A nanobody interface with an archaeal DUF1801 domain

The site considered here, on a DUF1801 domain-containing protein from Archaea, presents a binder with two kinds of chemistry at once. Aromatic rings and a methionine offer nonpolar surface, while the surrounding arginines and a lysine carry positive charge. A nanobody must cover the former without stranding the latter away from water or a polar partner.

Target sequence: MLRRLRRTIQAAAPDAEEVLSYGMPAFRQRRILVYFAAFKDHCSLFVGSAGVRRQFSAELGPFMTGKGTARFTPDRPLPARLVTRIVKARVAEIAVRRAT

Starting nanobody: QVQLQESGGGLVQAGGSLRLSCTASGRVSSDLSMGWFRQAPGKEREFVATVMMLLGRTDYADSVKGRFTISRDNAKNTVYLQMNSLKPEDTAVYYCAARLDSSPVSTGDVDYWGQGTQVTVSS

Folding the sequences together gives this model.
Amino acid sequence: MLRRLRRTIQAAAPDAEEVLSYGMPAFRQRRILVYFAAFKDHCSLFVGSAGVRRQFSAELGPFMTGKGTARFTPDRPLPARLVTRIVKARVAEIAVRRAT
Amino acid sequence: QVQLQESGGGLVQAGGSLRLSCTASGRVSSDLSMGWFRQAPGKEREFVATVMMLLGRTDYADSVKGRFTISRDNAKNTVYLQMNSLKPEDTAVYYCAARLDSSPVSTGDVDYWGQGTQVTVSS
């Protein structure tokens, strides 16, 4: 499950680095793009941006468990196109912050 | 713009306790990370503790683990640093730090700094 997620994120953000932040795996490109974790029976994705979470709220809704964390499983994966769009939106958000 | 207002510094005997607080105001977001750095005379500013305000996740410098506890009141955009078992080596100016996303203050640029509050631990 996480191998496909990692590949999707890396393709969406080729300059990103996988790091450990707050004890959680994450991808960073200047700032944290997303956090993710694997558990025995599910995985989680957290986007640390209220703006990006709001932009994708309808599509994330079926996966959300509160406090901005999306939960997914092999039986109900996060669509790769959704993950790609989220990551690219976060990259753009970080870039715009510098310009202003 | 975000303003950080610190309080709680002072003089305390070794082995004692002190509690710092810092409140963020202005154009904050729900995705806020806050934390503390410190700078002793003649030394570089060093990371102490950080908290992700939304999820409550924390991280600490090794030198303070087990003695210091960071906590938050997310509704008030306020962070606290409970400092127990204080040592003379903890003497420093303590700076509140904030980032306007969920990235910890320990990595990369800090968006906003407080003015600092002096903590002095006497032997």

All structures and effects are computed, not measured, and come from comparing predicted interfaces. Residues are numbered sequentially along each chain, without an antibody numbering scheme. Substitutions are always in the binder, and each variant is built on and compared with the best design so far, the incumbent.

(1) For the S30P/M52V variant, the interface is predicted to bind worse. No reliable pose emerges. In the incumbent, S30 of CDR1 only grazes the target, whereas M52 of CDR2 lies against target Y22, Y35 and F46. Valine may be too short to span these rings, although proline could also distort CDR1. The starting design remains the incumbent.

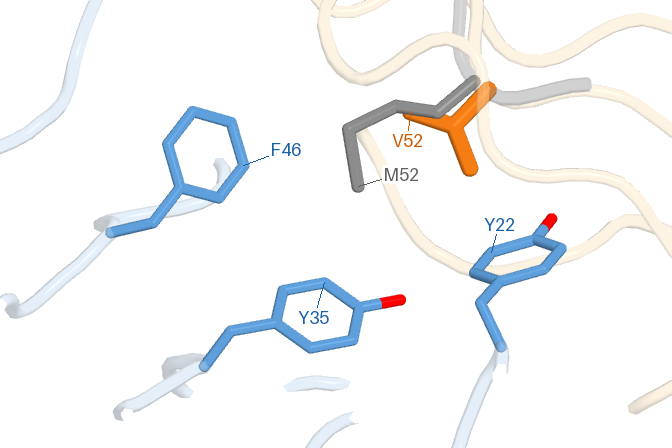
M52V beside Y22, Y35 and F46, with the old side chain gray, the new one orange and target residues blue. Here and below, any dashes link polar atoms that lie close in one sampled model; the discussion ignores those that don't recur across predictions.

(2) After D31E/L100A/D111T, the predicted affinity is lower, and the variant is dropped. Binder D31 in CDR1 forms a salt bridge with target R53; in CDR3, D111 pairs with target R31, which L100 merely brushes. The complex cannot be modelled with confidence, but lengthening one acid and removing the other plausibly disturbs this arrangement.

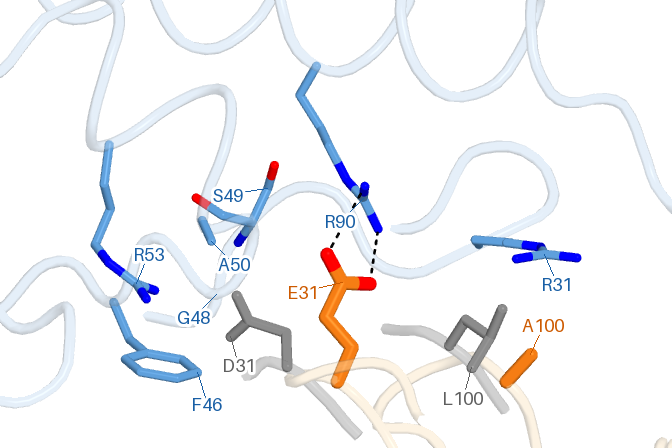
D31E and L100A, with target R31, G48, A50 and R53.

(3) L100D/D109S leaves the nanobody a stronger binder in the model, and both substitutions are carried forward. In effect, a negative charge moves along CDR3 to position 100, near target R31 and R97. That may suit the basic surface better, but both positions remain marginal to the interface, and the contacts do not explain the gain.

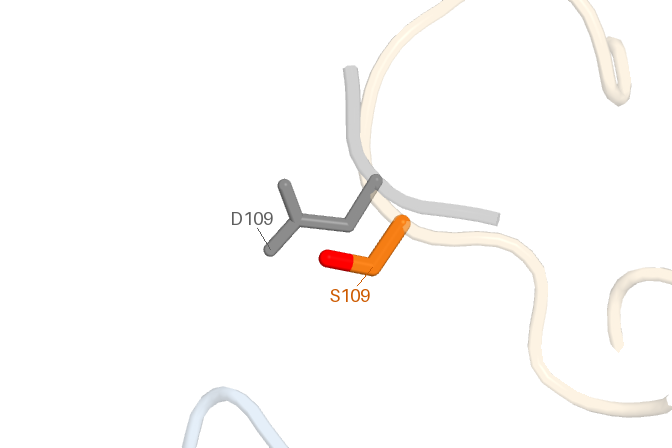
D109S, with no target residue close enough to be drawn.

(4) The interaction made by the L55Y/D101N variant loses much predicted strength against the incumbent, which stands. Binder L55 in CDR2 rests on target F46, and D101 in CDR3 bridges target R31 and R90. Asparagine keeps the shape of aspartate without its charge, a likely cost between arginines, though the larger tyrosine may contribute. The variant's pose is uncertain.

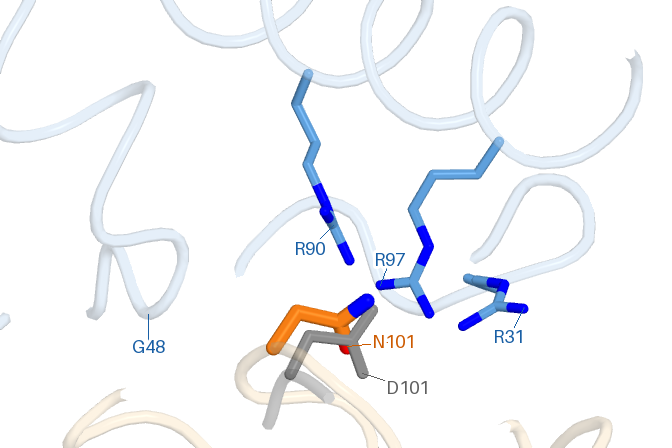
D101N among target R31, R90 and R97.

(5) As a result of D100Y/P104D, much of the predicted affinity is lost, and neither is kept. The pose shifts: binder Y100 reaches target A50, while D104 trades the proline's contact with target Y22 for a salt bridge to target R31. CDR1 loses hydrogen bonds to target A50 and Y22. The new CDR3 contacts apparently do not repay this displacement.

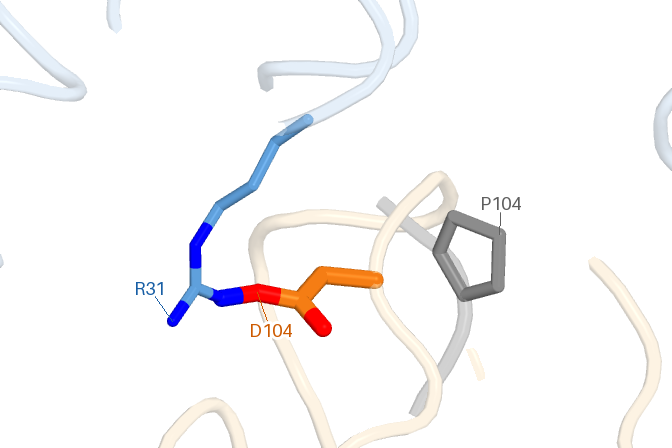
P104D near target R31, with the old binder laid onto the new pose.

(6) The P104D/T107N/S109D variant is expected to lose affinity and is set aside. Binder D104 stays against target Y22 and hydrogen-bonds to target S21, N107 remains peripheral, and the restored D109 pairs with target R30 and R31. Binder V51, however, loses its backbone hydrogen bond to target Y22. Added salt bridges are thus no guarantee, and proline's rigidity may matter more to CDR3.

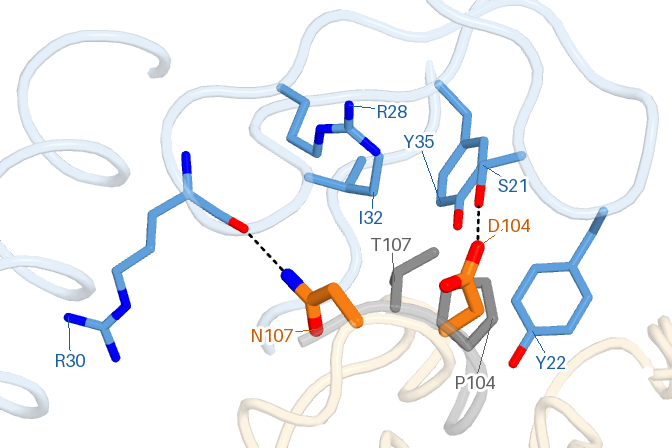
P104D and T107N, with target S21, Y22, R28 and R30.

(7) For the L54E/S103Y variant, the modelled interface binds far worse, so the incumbent stays. In CDR2, E54 gives up the leucine's contact with target F46. In CDR3, Y103 replaces a serine hydrogen-bonded to the backbone of target I32 and reaches target Y35, F46, G48 and R90. Despite that reach, the bulky ring may force unfavorable adjustments, and an acid is a poor substitute beside phenylalanine.

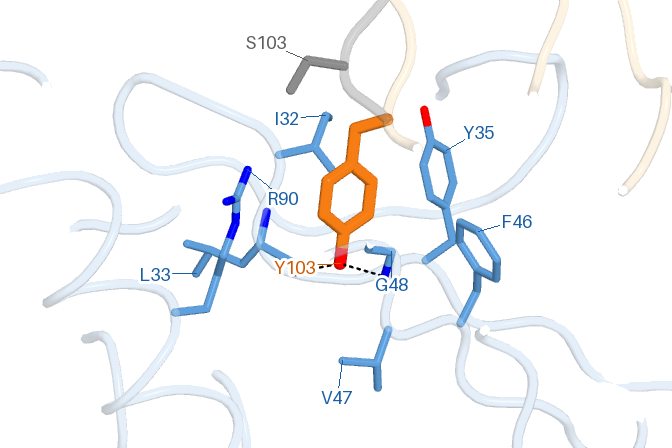
S103Y among target I32, Y35, F46, G48 and R90.

(8) After D100Y/D101Y, the computed affinity is far lower, and the variant is discarded. Two CDR3 acids become large neutral rings, removing the charge with which binder D101 engages target R31 and R90. With no trustworthy pose, lost charge and crowding are both possible causes.

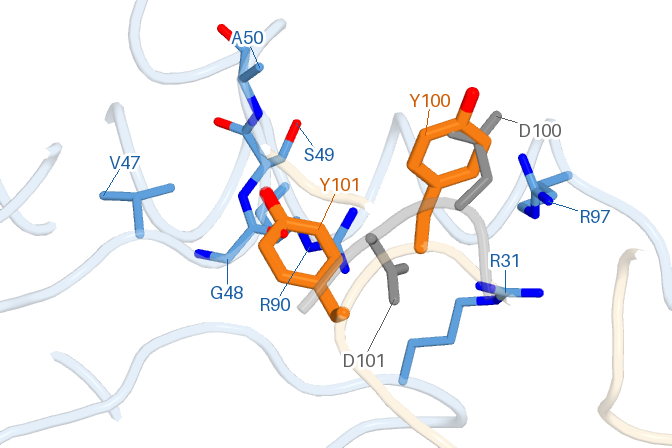
D100Y and D101Y laid onto the earlier design's pose, near target R31, R90 and R97.

(9) D101E/D111K leaves the nanobody a far weaker predicted binder, and neither is retained. Binder E101 preserves the salt bridges to target R31 and R90 and extends to R97, but K111 has no stable contact where aspartate paired with target R31 and R97. Charge reversal is the likelier culprit, although the longer glutamate may also strain CDR3, where S103 loses its hydrogen bond to target I32.

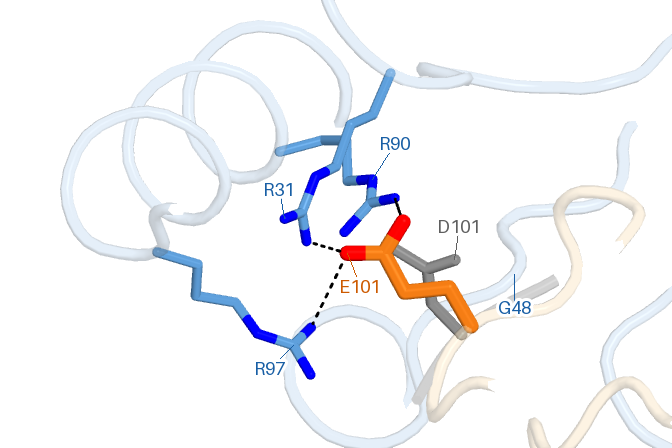
D101E with target R31, R90 and R97.

(10) The interaction made by the S30L/S33F variant is predicted to lose much strength against the incumbent, which is unchanged. Both CDR1 serines become bulky and nonpolar. Binder S30 is peripheral, but S33 hydrogen-bonds to target Y22, which a phenylalanine side chain cannot do. The pose is unresolved, so crowding at that tyrosine is only an inference.

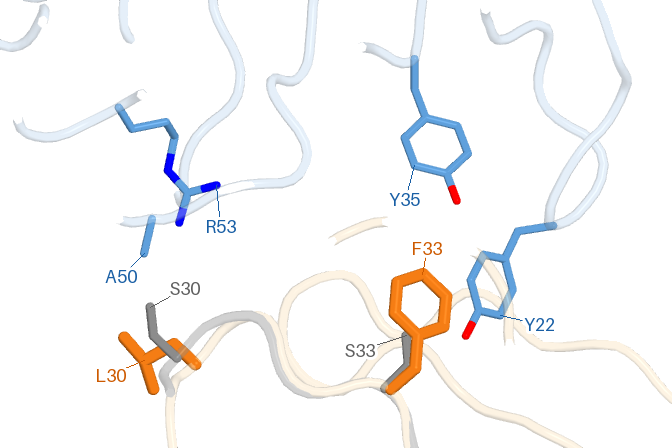
S30L and S33F laid onto the earlier design's pose, with target Y22, Y35, A50 and R53.

(11) As a result of M53F/R99N, predicted affinity is gained, and this variant becomes the incumbent. Position 53 in CDR2 has no lasting target contact before or after. In CDR3, R99 placed a positive charge beside target R31, whereas N99 hydrogen-bonds to it; binder D101 also gains a salt bridge with target R97. Relief of repulsion is the natural reading, though an indirect effect of F53 is not excluded.

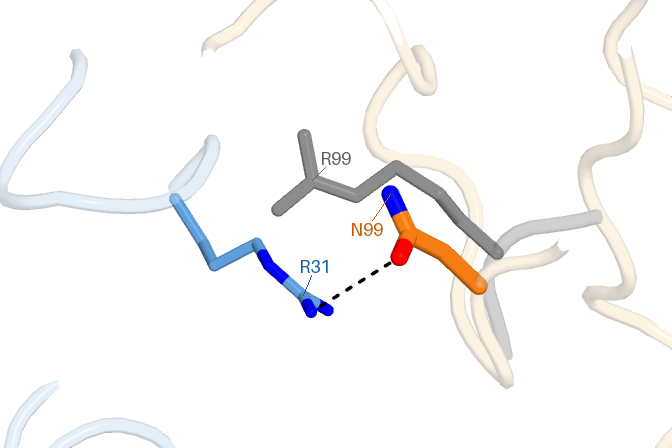
R99N beside target R31.

(12) The D59P/D101W variant is expected to lose a great deal of affinity and is not adopted. Binder D59 in CDR2 only skims target Y22, but D101 now pairs with target R31, R90 and R97. Tryptophan cannot make those salt bridges, and proline may disturb the backbone. No dependable pose is available to separate these effects.

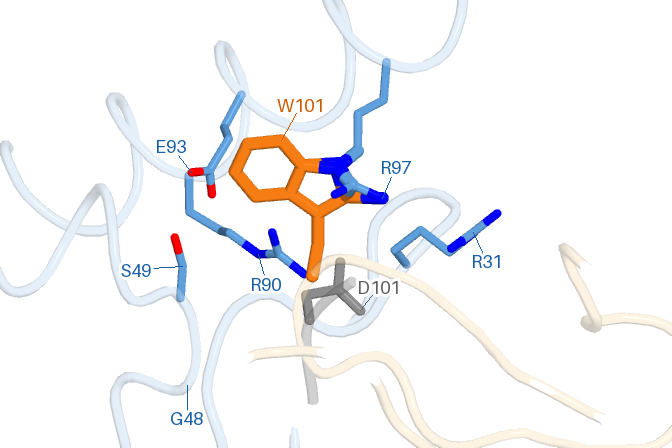
D101W amid target R31, R90, E93 and R97.

(13) For the T50A/V51L variant, the interface is computed to bind worse, leaving the incumbent in place. In CDR2, A50 still contacts target Y22 but lacks the threonine's hydrogen bond, while L51 is as marginal as valine was. Binder M52 also loses its backbone hydrogen bond to that tyrosine, suggesting a loosened hold on it.

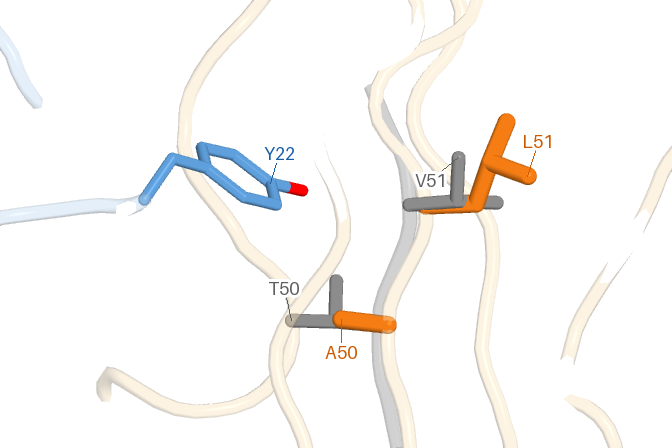
T50A and V51L near target Y22.

(14) After V51I/S102T, the predicted affinity is about the same, and the incumbent is retained. Binder I51 makes a backbone hydrogen bond to target Y22. In CDR3, T102 keeps the serine's backbone bonds to target Y35 and G48, adding nonpolar contact with the former and further hydrogen bonding to the latter. These conservative changes seem tolerated, but the extra contacts bring no net benefit.

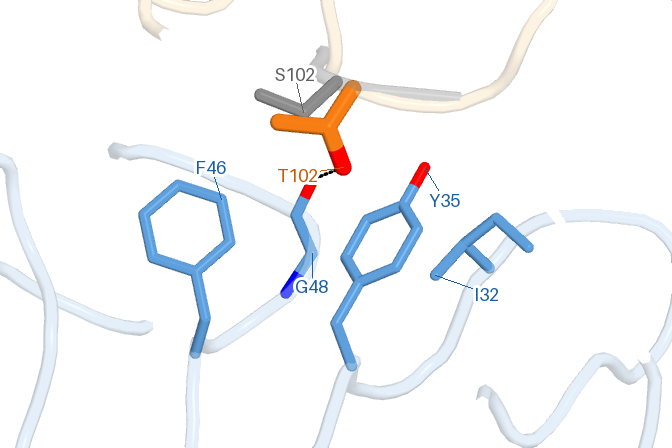
S102T with target I32, Y35, F46 and G48.

(15) R57L/N99I/S109T leaves the nanobody a weaker binder in the prediction, and none is carried forward. In CDR2, L57 still covers target Y22 and M24 but loses the arginine's hydrogen bond to the Y22 backbone. In CDR3, I99 loses the hydrogen bond to target R31, which T109 now engages through its backbone. Polar groups thus appear useful at 57, 99 or both.

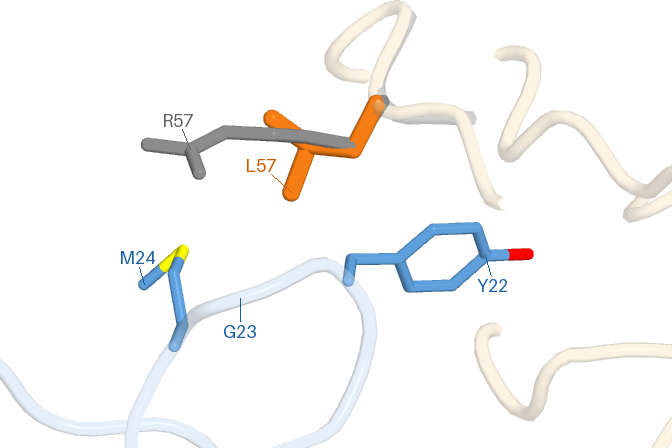
R57L beside target Y22, G23 and M24.

(16) The interaction made by the T50N/S103G variant loses predicted strength against the incumbent and is not pursued. Binder N50 keeps the hydrogen bond to target Y22. G103, however, forfeits the serine's contact with target R31 and its bond to the target I32 backbone, and binder N99 disengages from target R31. This points to the glycine, without isolating it.

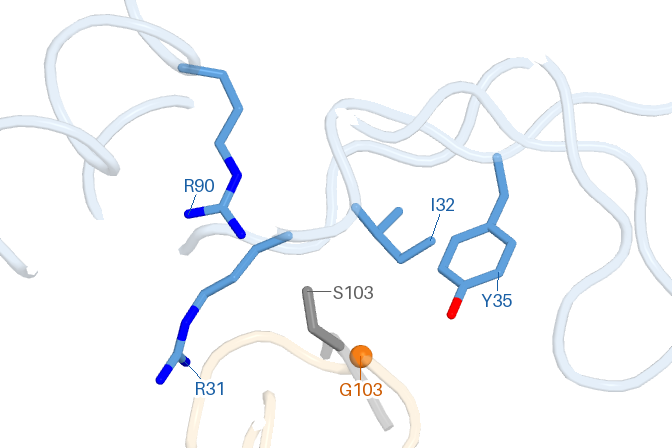
S103G with target R31, I32, Y35 and R90.

(17) As a result of S102G/T107D, modelled affinity is lost, and the incumbent stands. Binder G102 retains the backbone bond to target Y35 but no longer engages target F46 or G48. D107 approaches target R28 and R30 without forming a salt bridge. A small side chain at 102 probably helps to seat CDR3, consistent with the tolerance of threonine.

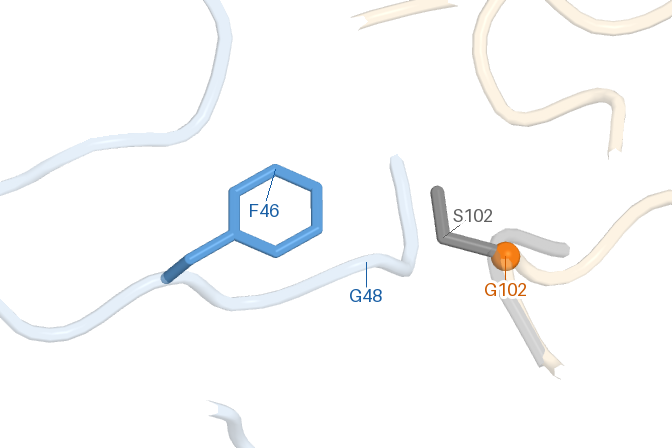
S102G near target F46 and G48.

(18) The D31T/L32I variant is expected to gain affinity, and both CDR1 substitutions are kept. Binder T31 stays against target G48 and A50 but gives up the salt bridge to target R53; position 32 makes no persistent contact in either design. Binder S33 regains its hydrogen bond to target Y22, and L55 reaches target M24. The branched side chains may settle CDR1 more favorably, and the salt bridge appears dispensable.

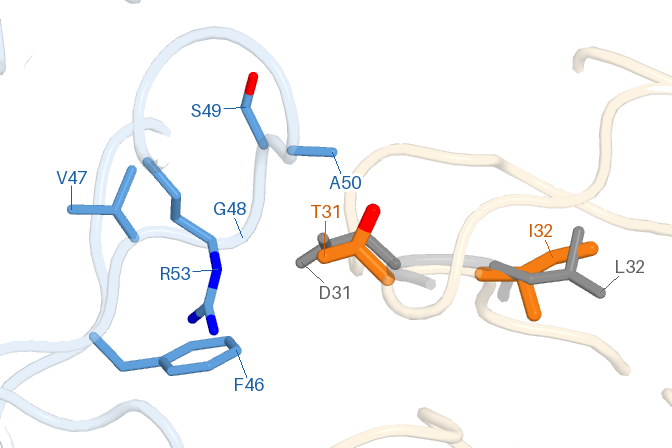
D31T and L32I, with target G48, S49, A50 and R53.

(19) For the V28I/L54F/V110P variant, the interface is predicted to bind better, and it becomes the incumbent. Position 28 in CDR1 stays off the interface, and position 110 in CDR3 only grazes target R31. In CDR2, F54 keeps the leucine's contact with target F46 and extends to target R53 and G68. The broader ring is the most visible explanation, although proline might also stiffen CDR3.

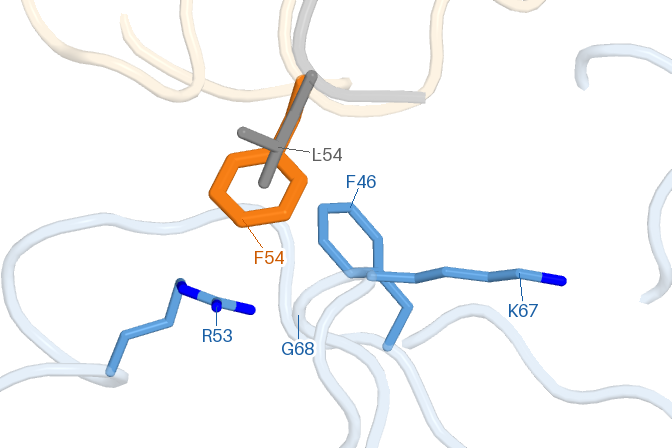
L54F with target F46, R53, K67 and G68.

The best design overall combines the substitutions of variants 3, 11, 18 and 19. Its interface is confidently modelled, and it is predicted to bind far better than the starting nanobody.

Final sequence: QVQLQESGGGLVQAGGSLRLSCTASGRISSTISMGWFRQAPGKEREFVATVMFFLGRTDYADSVKGRFTISRDNAKNTVYLQMNSLKPEDTAVYYCAANDDSSPVSTGSPDYWGQGTQVTVSS

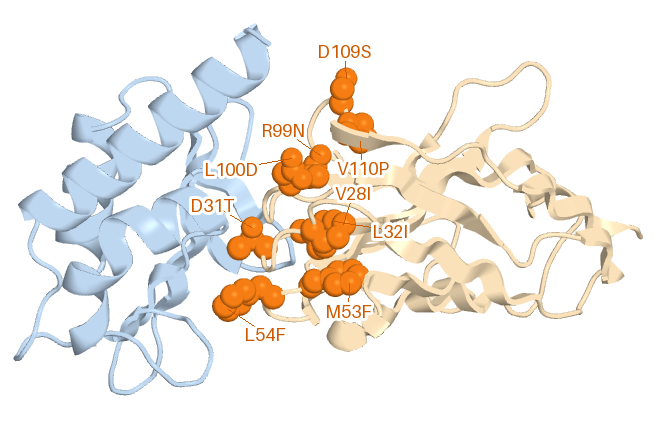
The final complex, with the target pale blue, the binder pale orange and side chains that differ from the start as orange spheres.

Because substitutions came in groups, the preferences at individual positions are inferences. On the target's aromatic surface, formed by Y22, Y35, F46 and neighboring M24, the predictions favor nonpolar cover from binder M52, F54, L55 and P104, with binder S33, T50 and R57 hydrogen-bonding to target Y22. Along the target backbone at I32, G48 and A50, they favor small hydroxyl-bearing residues: binder T31, serine or threonine at 102, and S103. Against target R31, R90 and R97, they favor aspartate at binder 101 and 111 and a neutral hydrogen-bonding residue at 99.

The predictions disfavor variants that replace D101, put positive charge at 99 or 111, introduce rings at 33, 100 or 103, or reduce 102 or 103 to glycine. Acids at 54 and 104 also accompany losses. Although the site is basic, it appears to reward negative charge only at particular positions, and close nonpolar or hydrogen-bonded fit elsewhere.